The binder covers an open face of β-sheet, with its neighbouring loops and the edge of a helix, on the UPF0201 protein PAE1632 from Thermoprotei. It is a nanobody, numbered sequentially along its chain rather than by an antibody scheme.

Target: MRVEAIVEVRMTEDRGKVLKALENVFTPMRIEERQSDMGTILVATCEGHKCLEKLRSAIWRQGIQDAARSVISRGIVGEDTVVFSVNKQAAYVGVVSFVTEAGESPLGPITFTVKTNDVRQFIDWLAPRTYRGRVYYEAPPPD

Starting nanobody: EVQLVESGGGVVQPGGSLRLSCVASRIDFSTILLAWYRQTPGNQRDWLATITVSGDTYYADSVKGRFTVSRDNAKNTVYLQMNSLRPEDTALYYCRDRHYKYWGQGTLVTVSS

All structures and binding changes here come from computation, not measurement. Each step makes substitutions in the template, the best design so far, and is compared with it.

Could you tell me whether R98L improves affinity for the target? Yes, predicted affinity improves greatly. Arg98 in CDR3 only grazes a patch including target Arg74, Val77 and Val83, whereas leucine packs on Val83. A nonpolar side chain probably suits these valines better than a positive charge near another arginine. This becomes the template.

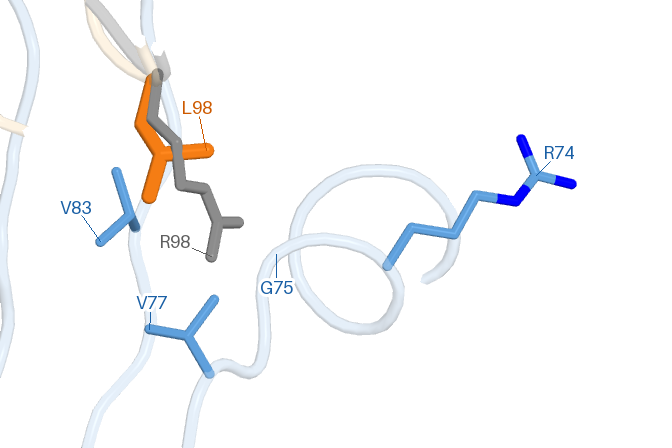
R98L beside target Arg74, Val77 and Val83, with the old side chain gray, the new one orange and target residues blue. Here and below, any dashes link polar atoms that lie close in one sampled model; the text counts only contacts that most of the models share.

Would K101P strengthen the binder's grip? No, the modelled grip is far weaker. Lys101 in CDR3 hydrogen-bonds to target Ser85 and lies against Thr100, Glu101 and Ala102. The variant finds no reliable pose, perhaps because proline lacks lysine's reach and constrains the loop's backbone. Lysine stays.

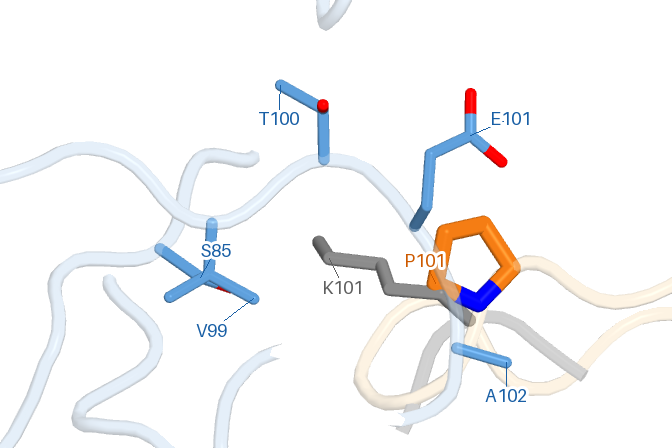
K101P, laid onto the template's pose, near target Ser85, Thr100, Glu101 and Ala102.

What verdict would you give D28N/Y100N? Favourable: predicted binding goes up. In CDR1, Asp28 rests on target Ser36, while Asn28 just brushes Gln35. In CDR3, Asn100 gives up tyrosine's hydrogen bond and packing with target Glu8. Elsewhere, binder Ser54 gains a backbone hydrogen bond to target Glu4. Shedding a negative charge near an acidic surface may help, but neither substitution is tested alone. Both enter the template.

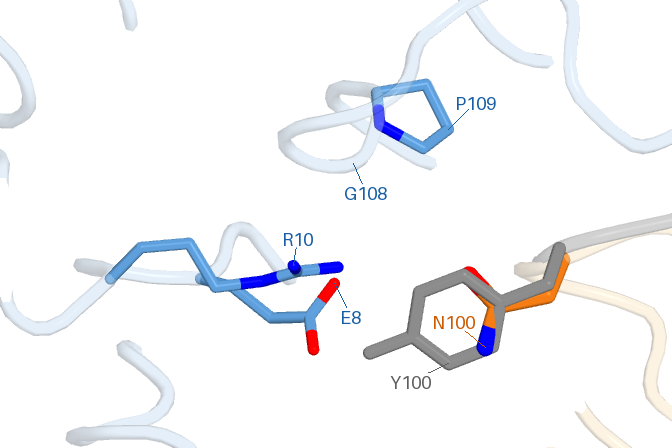
Y100N beside target Glu8, Arg10 and Pro109.

How does L33M/T50Q/V53T/L98F look for binding? Poor: predicted binding deteriorates sharply, with no dependable pose. In the template, Leu33 and Val53 pack on target Ile6, Leu98 packs on Val83, and Thr50 skims Val77. Added bulk or polarity may disturb this nonpolar fit, though no single culprit can be identified. The template stands.

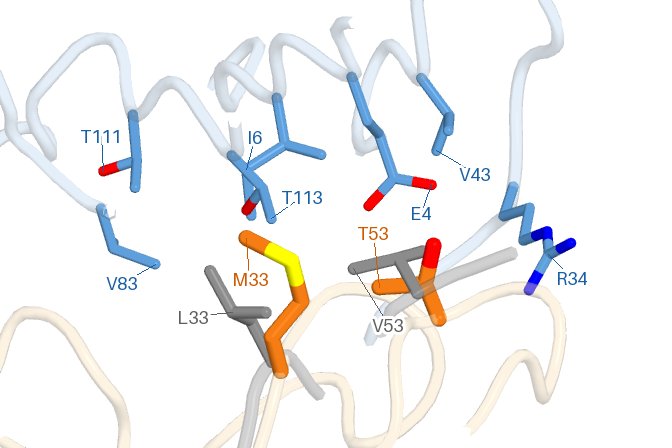
V53T and L33M, laid onto the template's pose, near target Ile6, Val43 and Val83.

Does L33P/S54A/Y58V/Y102F compromise binding? It doesn't; it is predicted to strengthen it. Pro33 in CDR1 touches target Ile6 more lightly than leucine does. In CDR2, Ala54 loses serine's hydrogen bonds to target Glu4, and position 58 moves from target Thr81 and Lys115 to Gly78. Phe102 keeps tyrosine's packing on target Ala102. Meanwhile, binder Thr50 and Asn28 gain hydrogen bonds to the target backbone at Val77 and Gln35, respectively. The benefit may lie in this resettling, and all four substitutions carry forward.

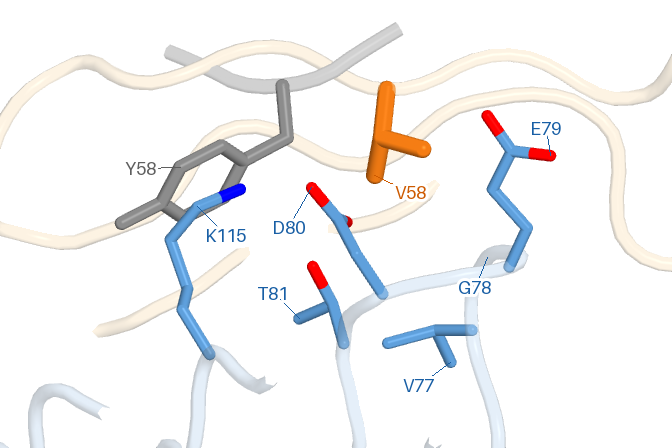
Y58V beside target Gly78, Thr81 and Lys115.

Is T31L expected to keep, gain or lose binding? It is likely to lose binding. Leucine at this CDR1 position packs on target Arg34 and Ile41 just as threonine does, but binder Ser30 loses its backbone hydrogen bond to Arg34, and Asn28 trades target Gln35 for Ser36. The larger side chain seems to nudge the loop without finding a new partner. Threonine stays.

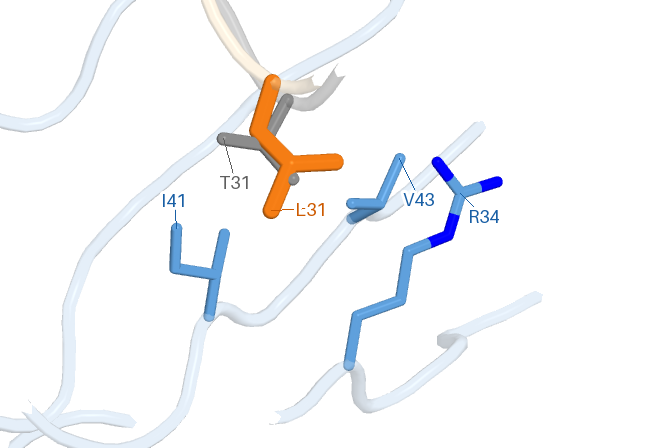
T31L beside target Arg34, Ile41 and Val43.

Can you say whether S30E/A54T improves affinity? No, computed affinity drops steeply. Glu30 packs on target Ile41 but lacks Ser30's backbone bond to Arg34, while Thr54 hydrogen-bonds to target Glu4, which alanine hardly reaches. The pose shifts, and binder Thr50 loses its bond to target Val77. The new contacts apparently fail to repay the lost ones, so the template is unchanged.

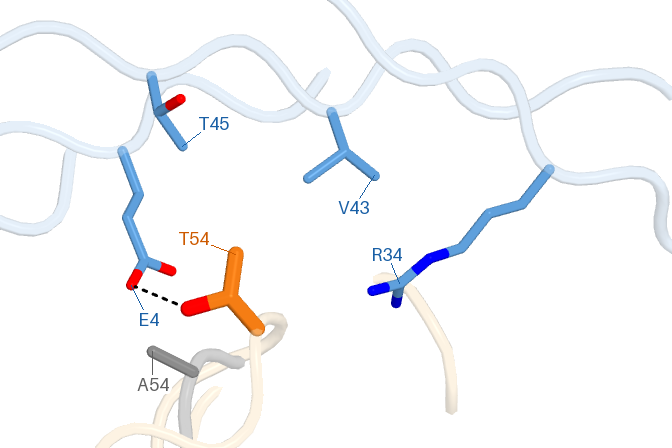
A54T beside target Glu4, Arg34 and Val43.

Would P33F/V53A/D56G/H99Y tighten the grip? No, it is predicted to weaken it severely, leaving no credible pose. Gly56 cannot make Asp56's salt bridge to target Arg2. Tyrosine replaces His99, which packs on target Ile6, Pro109 and Thr111 and hydrogen-bonds to Glu8 and Thr111. Positions 33 and 53 make only light contact beforehand. Crowding by the larger rings and loss of the charge pair are both plausible causes. Nothing is kept.

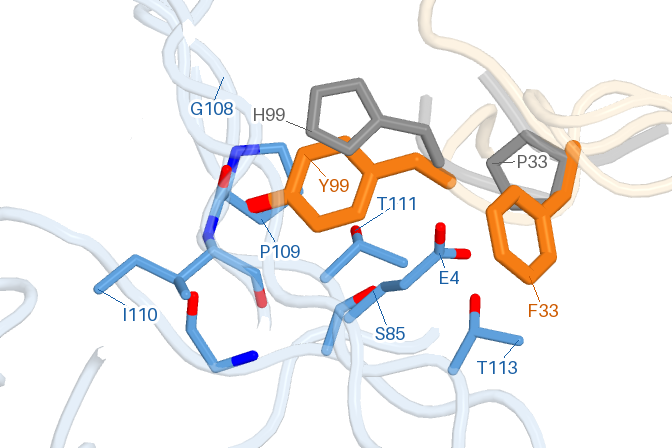
H99Y and P33F, laid onto the template's pose, near target Pro109, Thr111 and Thr113.

What is your verdict on R26Y/P33Q/D56Y/H99F? Very unfavourable: predicted binding falls, and the placement is uncertain. Arg26 in CDR1 makes a backbone hydrogen bond to target Asp37 in the template. Tyr56 removes the charge facing target Arg2, Phe99 cannot make histidine's hydrogen bonds, and Gln33 adds length against the sheet. Positions 33, 56 and 99 again change together, so their effects remain entangled. The template holds.

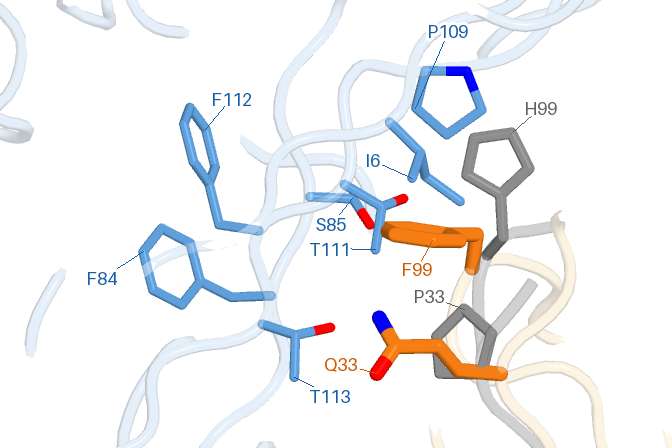
H99F and P33Q, laid onto the template's pose, near target Ile6, Pro109 and Thr111.

How does T50M look? Poor: modelled binding deteriorates. Methionine at this CDR2 position keeps the packing on target Val77 and reaches Val83, but cannot reproduce threonine's hydrogen bond to the Val77 backbone. Binder Thr52, Asp56 and Val58 also lose packing, which suggests that the longer side chain unsettles the loop. Threonine remains.

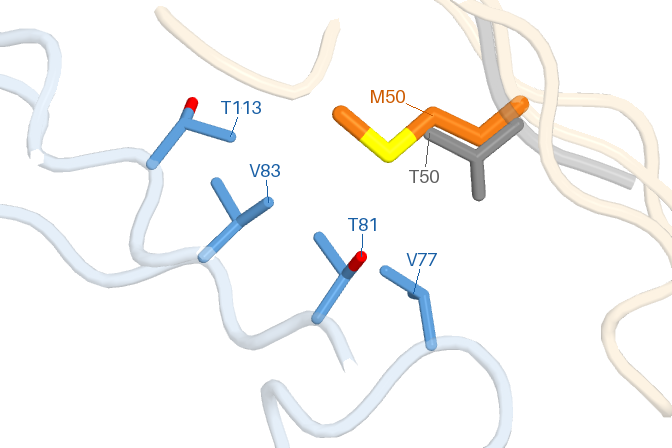
T50M beside target Val77, Thr81 and Val83.

Does V58Y/H99K compromise binding? No, it strengthens predicted binding. The restored Tyr58 packs on target Lys115 instead of Gly78. Lys99 keeps histidine's packing on target Pro109 and Thr111 but drops its hydrogen bonds and its contact with Ile6. The pose shifts, moving binder Asn28 and Thr31 from target Gln35 and Arg34 toward Glu8 and Ile6. A positive charge near Glu8 may help, although no salt bridge appears and the credit cannot be divided. This is the new template.

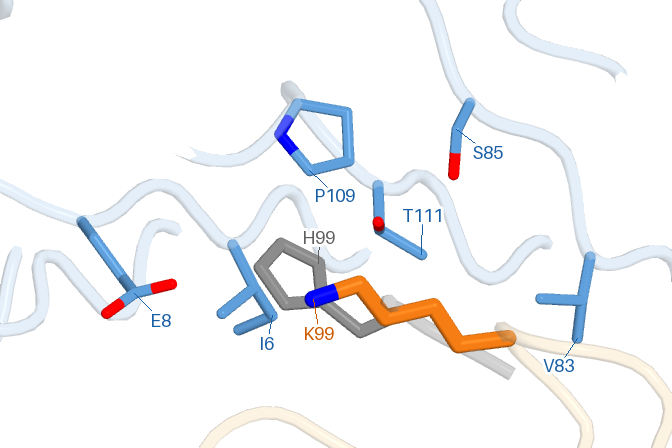
H99K beside target Glu8, Pro109 and Thr111.

Should S30P/P33N/T52F/Y58G keep, gain or lose binding? It is likely to lose a great deal. Pro30 packs on target Ile41, Asn33 trades packing on Val83 for hydrogen bonds to Glu4 and Thr113, and Phe52 trades a bond to Glu4 for packing on Thr81 and Thr113. Gly58 leaves target Lys115 uncovered, and binder Val53 loses its backbone bond to Glu4. These losses seem to outweigh the additions, even a new salt bridge from binder Lys99 to target Glu8. The template stays.

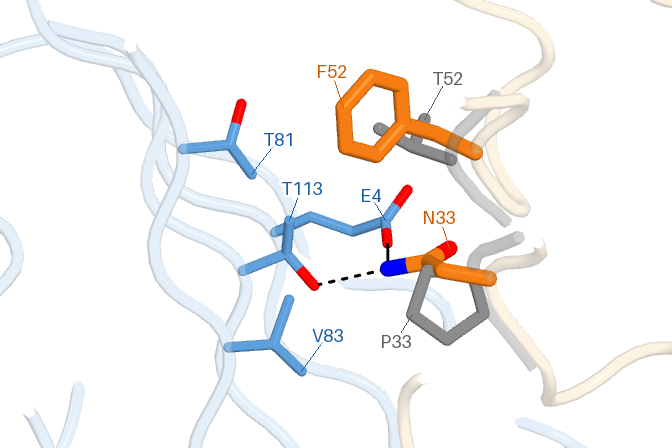
T52F and P33N beside target Glu4, Val83 and Thr113.

Could you tell me whether T52I improves affinity? No, predicted affinity is about steady. Thr52 in CDR2 hydrogen-bonds to target Glu4, whereas isoleucine, also β-branched, packs on Glu4 and Thr113. Packing appears to compensate for the missing bond. With no clear gain, threonine is retained.

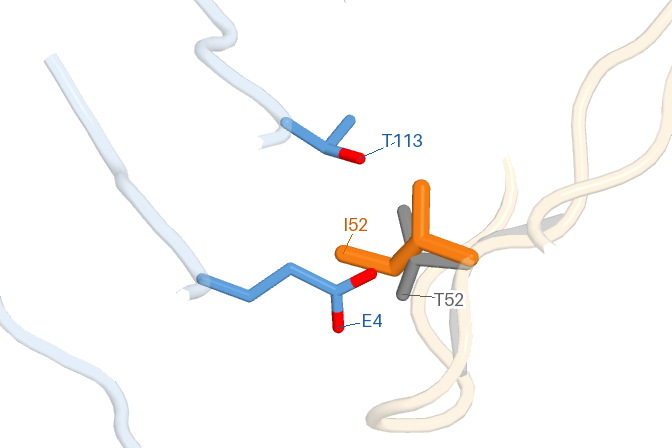
T52I beside target Glu4 and Thr113.

Would D56L/Y58P strengthen the grip? No, the computed grip weakens. Leu56 still packs on target Arg2 but cannot form aspartate's salt bridge, and Pro58 scarcely reaches target Lys115, where tyrosine packs. Either loss at this basic end of the sheet could account for the drop. Neither substitution is adopted.

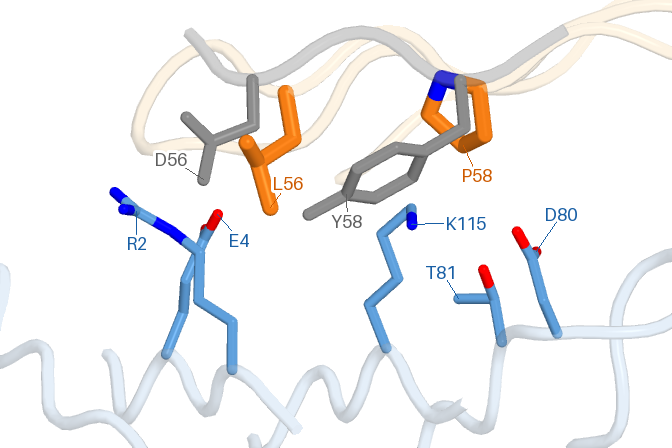
D56L and Y58P beside target Arg2, Thr81 and Lys115.

What verdict does N28H/T31D deserve? Strongly unfavourable: predicted binding goes down, and no convincing pose remains. In the template, Asn28 hydrogen-bonds to target Glu8, and Thr31 packs on Ile6, Glu8 and Ile41. Aspartate would put a negative charge between a glutamate and nonpolar side chains, a plausible penalty, though histidine may contribute too. The template stands.

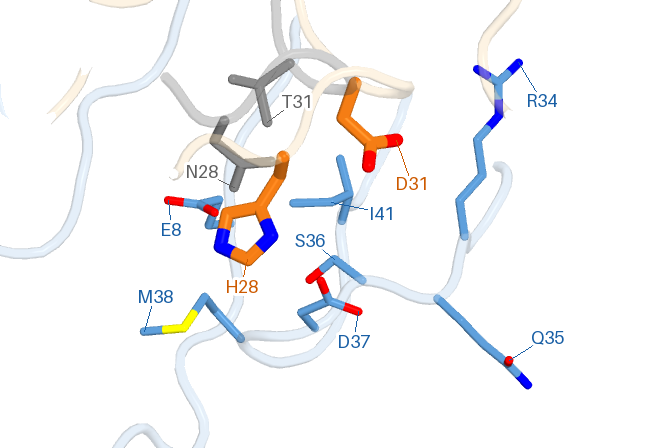
T31D and N28H, laid onto the template's pose, near target Glu8, Arg34 and Ile41.

How does A54Y/F102L look for binding? Very poor: predicted binding deteriorates and the pose is unresolved. Ala54 bonds to target Glu4 through its backbone, a close approach that a tyrosine ring might obstruct. Leucine also replaces the Phe102 ring that rests on target Ala102, so the cause is uncertain. Both are discarded.

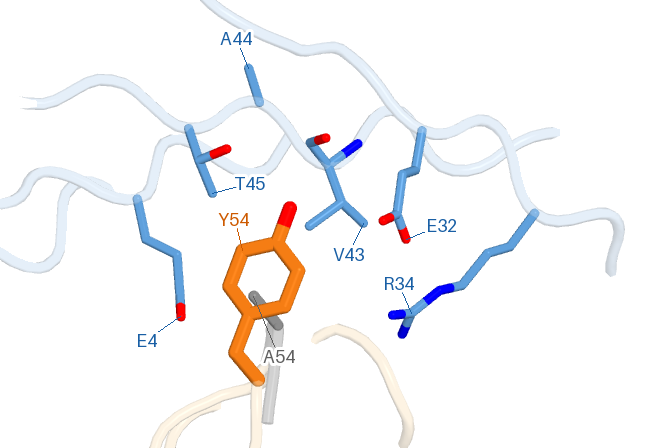
A54Y, laid onto the template's pose, near target Glu4, Arg34 and Val43.

Does T52K/Y58E compromise binding? Yes, modelled binding is badly compromised. Lys52 packs on target Glu4 and Thr113 but loses threonine's hydrogen bond and forms no salt bridge. Glu58 does pair with target Lys115, yet sits close to Asp80, and binder Asp56 loses its packing on target Arg2. Repulsion from Asp80 may offset the new charge pair. The template is retained.

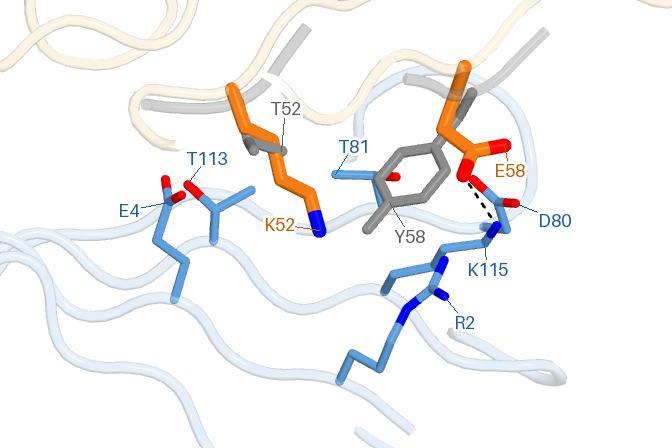
Y58E and T52K beside target Glu4, Asp80 and Lys115.

The best design comes from the V58Y/H99K step and carries D28N/L33P/S54A/R98L/H99K/Y100N/Y102F relative to the start. It is predicted to bind far better than the starting nanobody, with a confidently modelled interface.

Final nanobody: EVQLVESGGGVVQPGGSLRLSCVASRINFSTIPLAWYRQTPGNQRDWLATITVAGDTYYADSVKGRFTVSRDNAKNTVYLQMNSLRPEDTALYYCRDLKNKFWGQGTLVTVSS

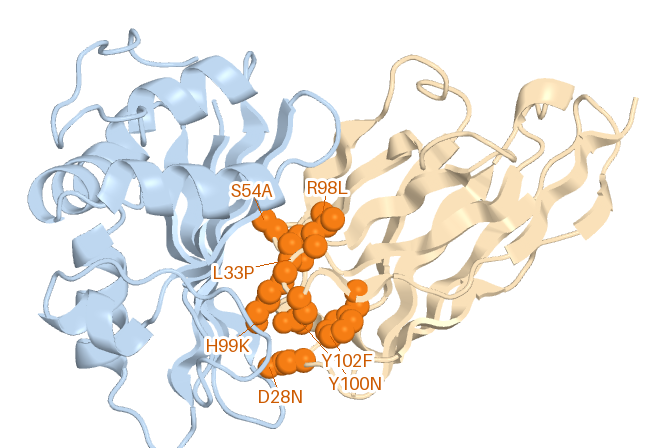
The final complex, with the target pale blue, the binder pale orange and side chains that differ from the start as orange spheres.

The predictions favor nonpolar cover for target Val77 and Val83, supplied by binder Leu98 with help from Trp47 and Pro33. Leucine at 98 is the only gain traced to a single substitution. Compact residues suit the rest of the sheet: binder Thr31 and Val53 on target Ile6, Asn28 at Glu8, and the backbone of Val53 and Ala54 at Glu4. Threonine is preferred to leucine at 31 and to methionine at 50, while position 52 accepts threonine or isoleucine.

Around the rim, the favored design sets Asp56 against target Arg2, Tyr58 on Lys115, Lys99 on Pro109 and Thr111, and Phe102 on Ala102, with Lys101 bonding to the Val83 backbone. The predictions discourage proline at 101 and, less certainly because substitutions come in groups, large rings at 33, 54 or 99, acids at 31 or 58, and loss of the charge at 56. An added hydrogen bond or salt bridge seems to be worth little if the surrounding fit suffers.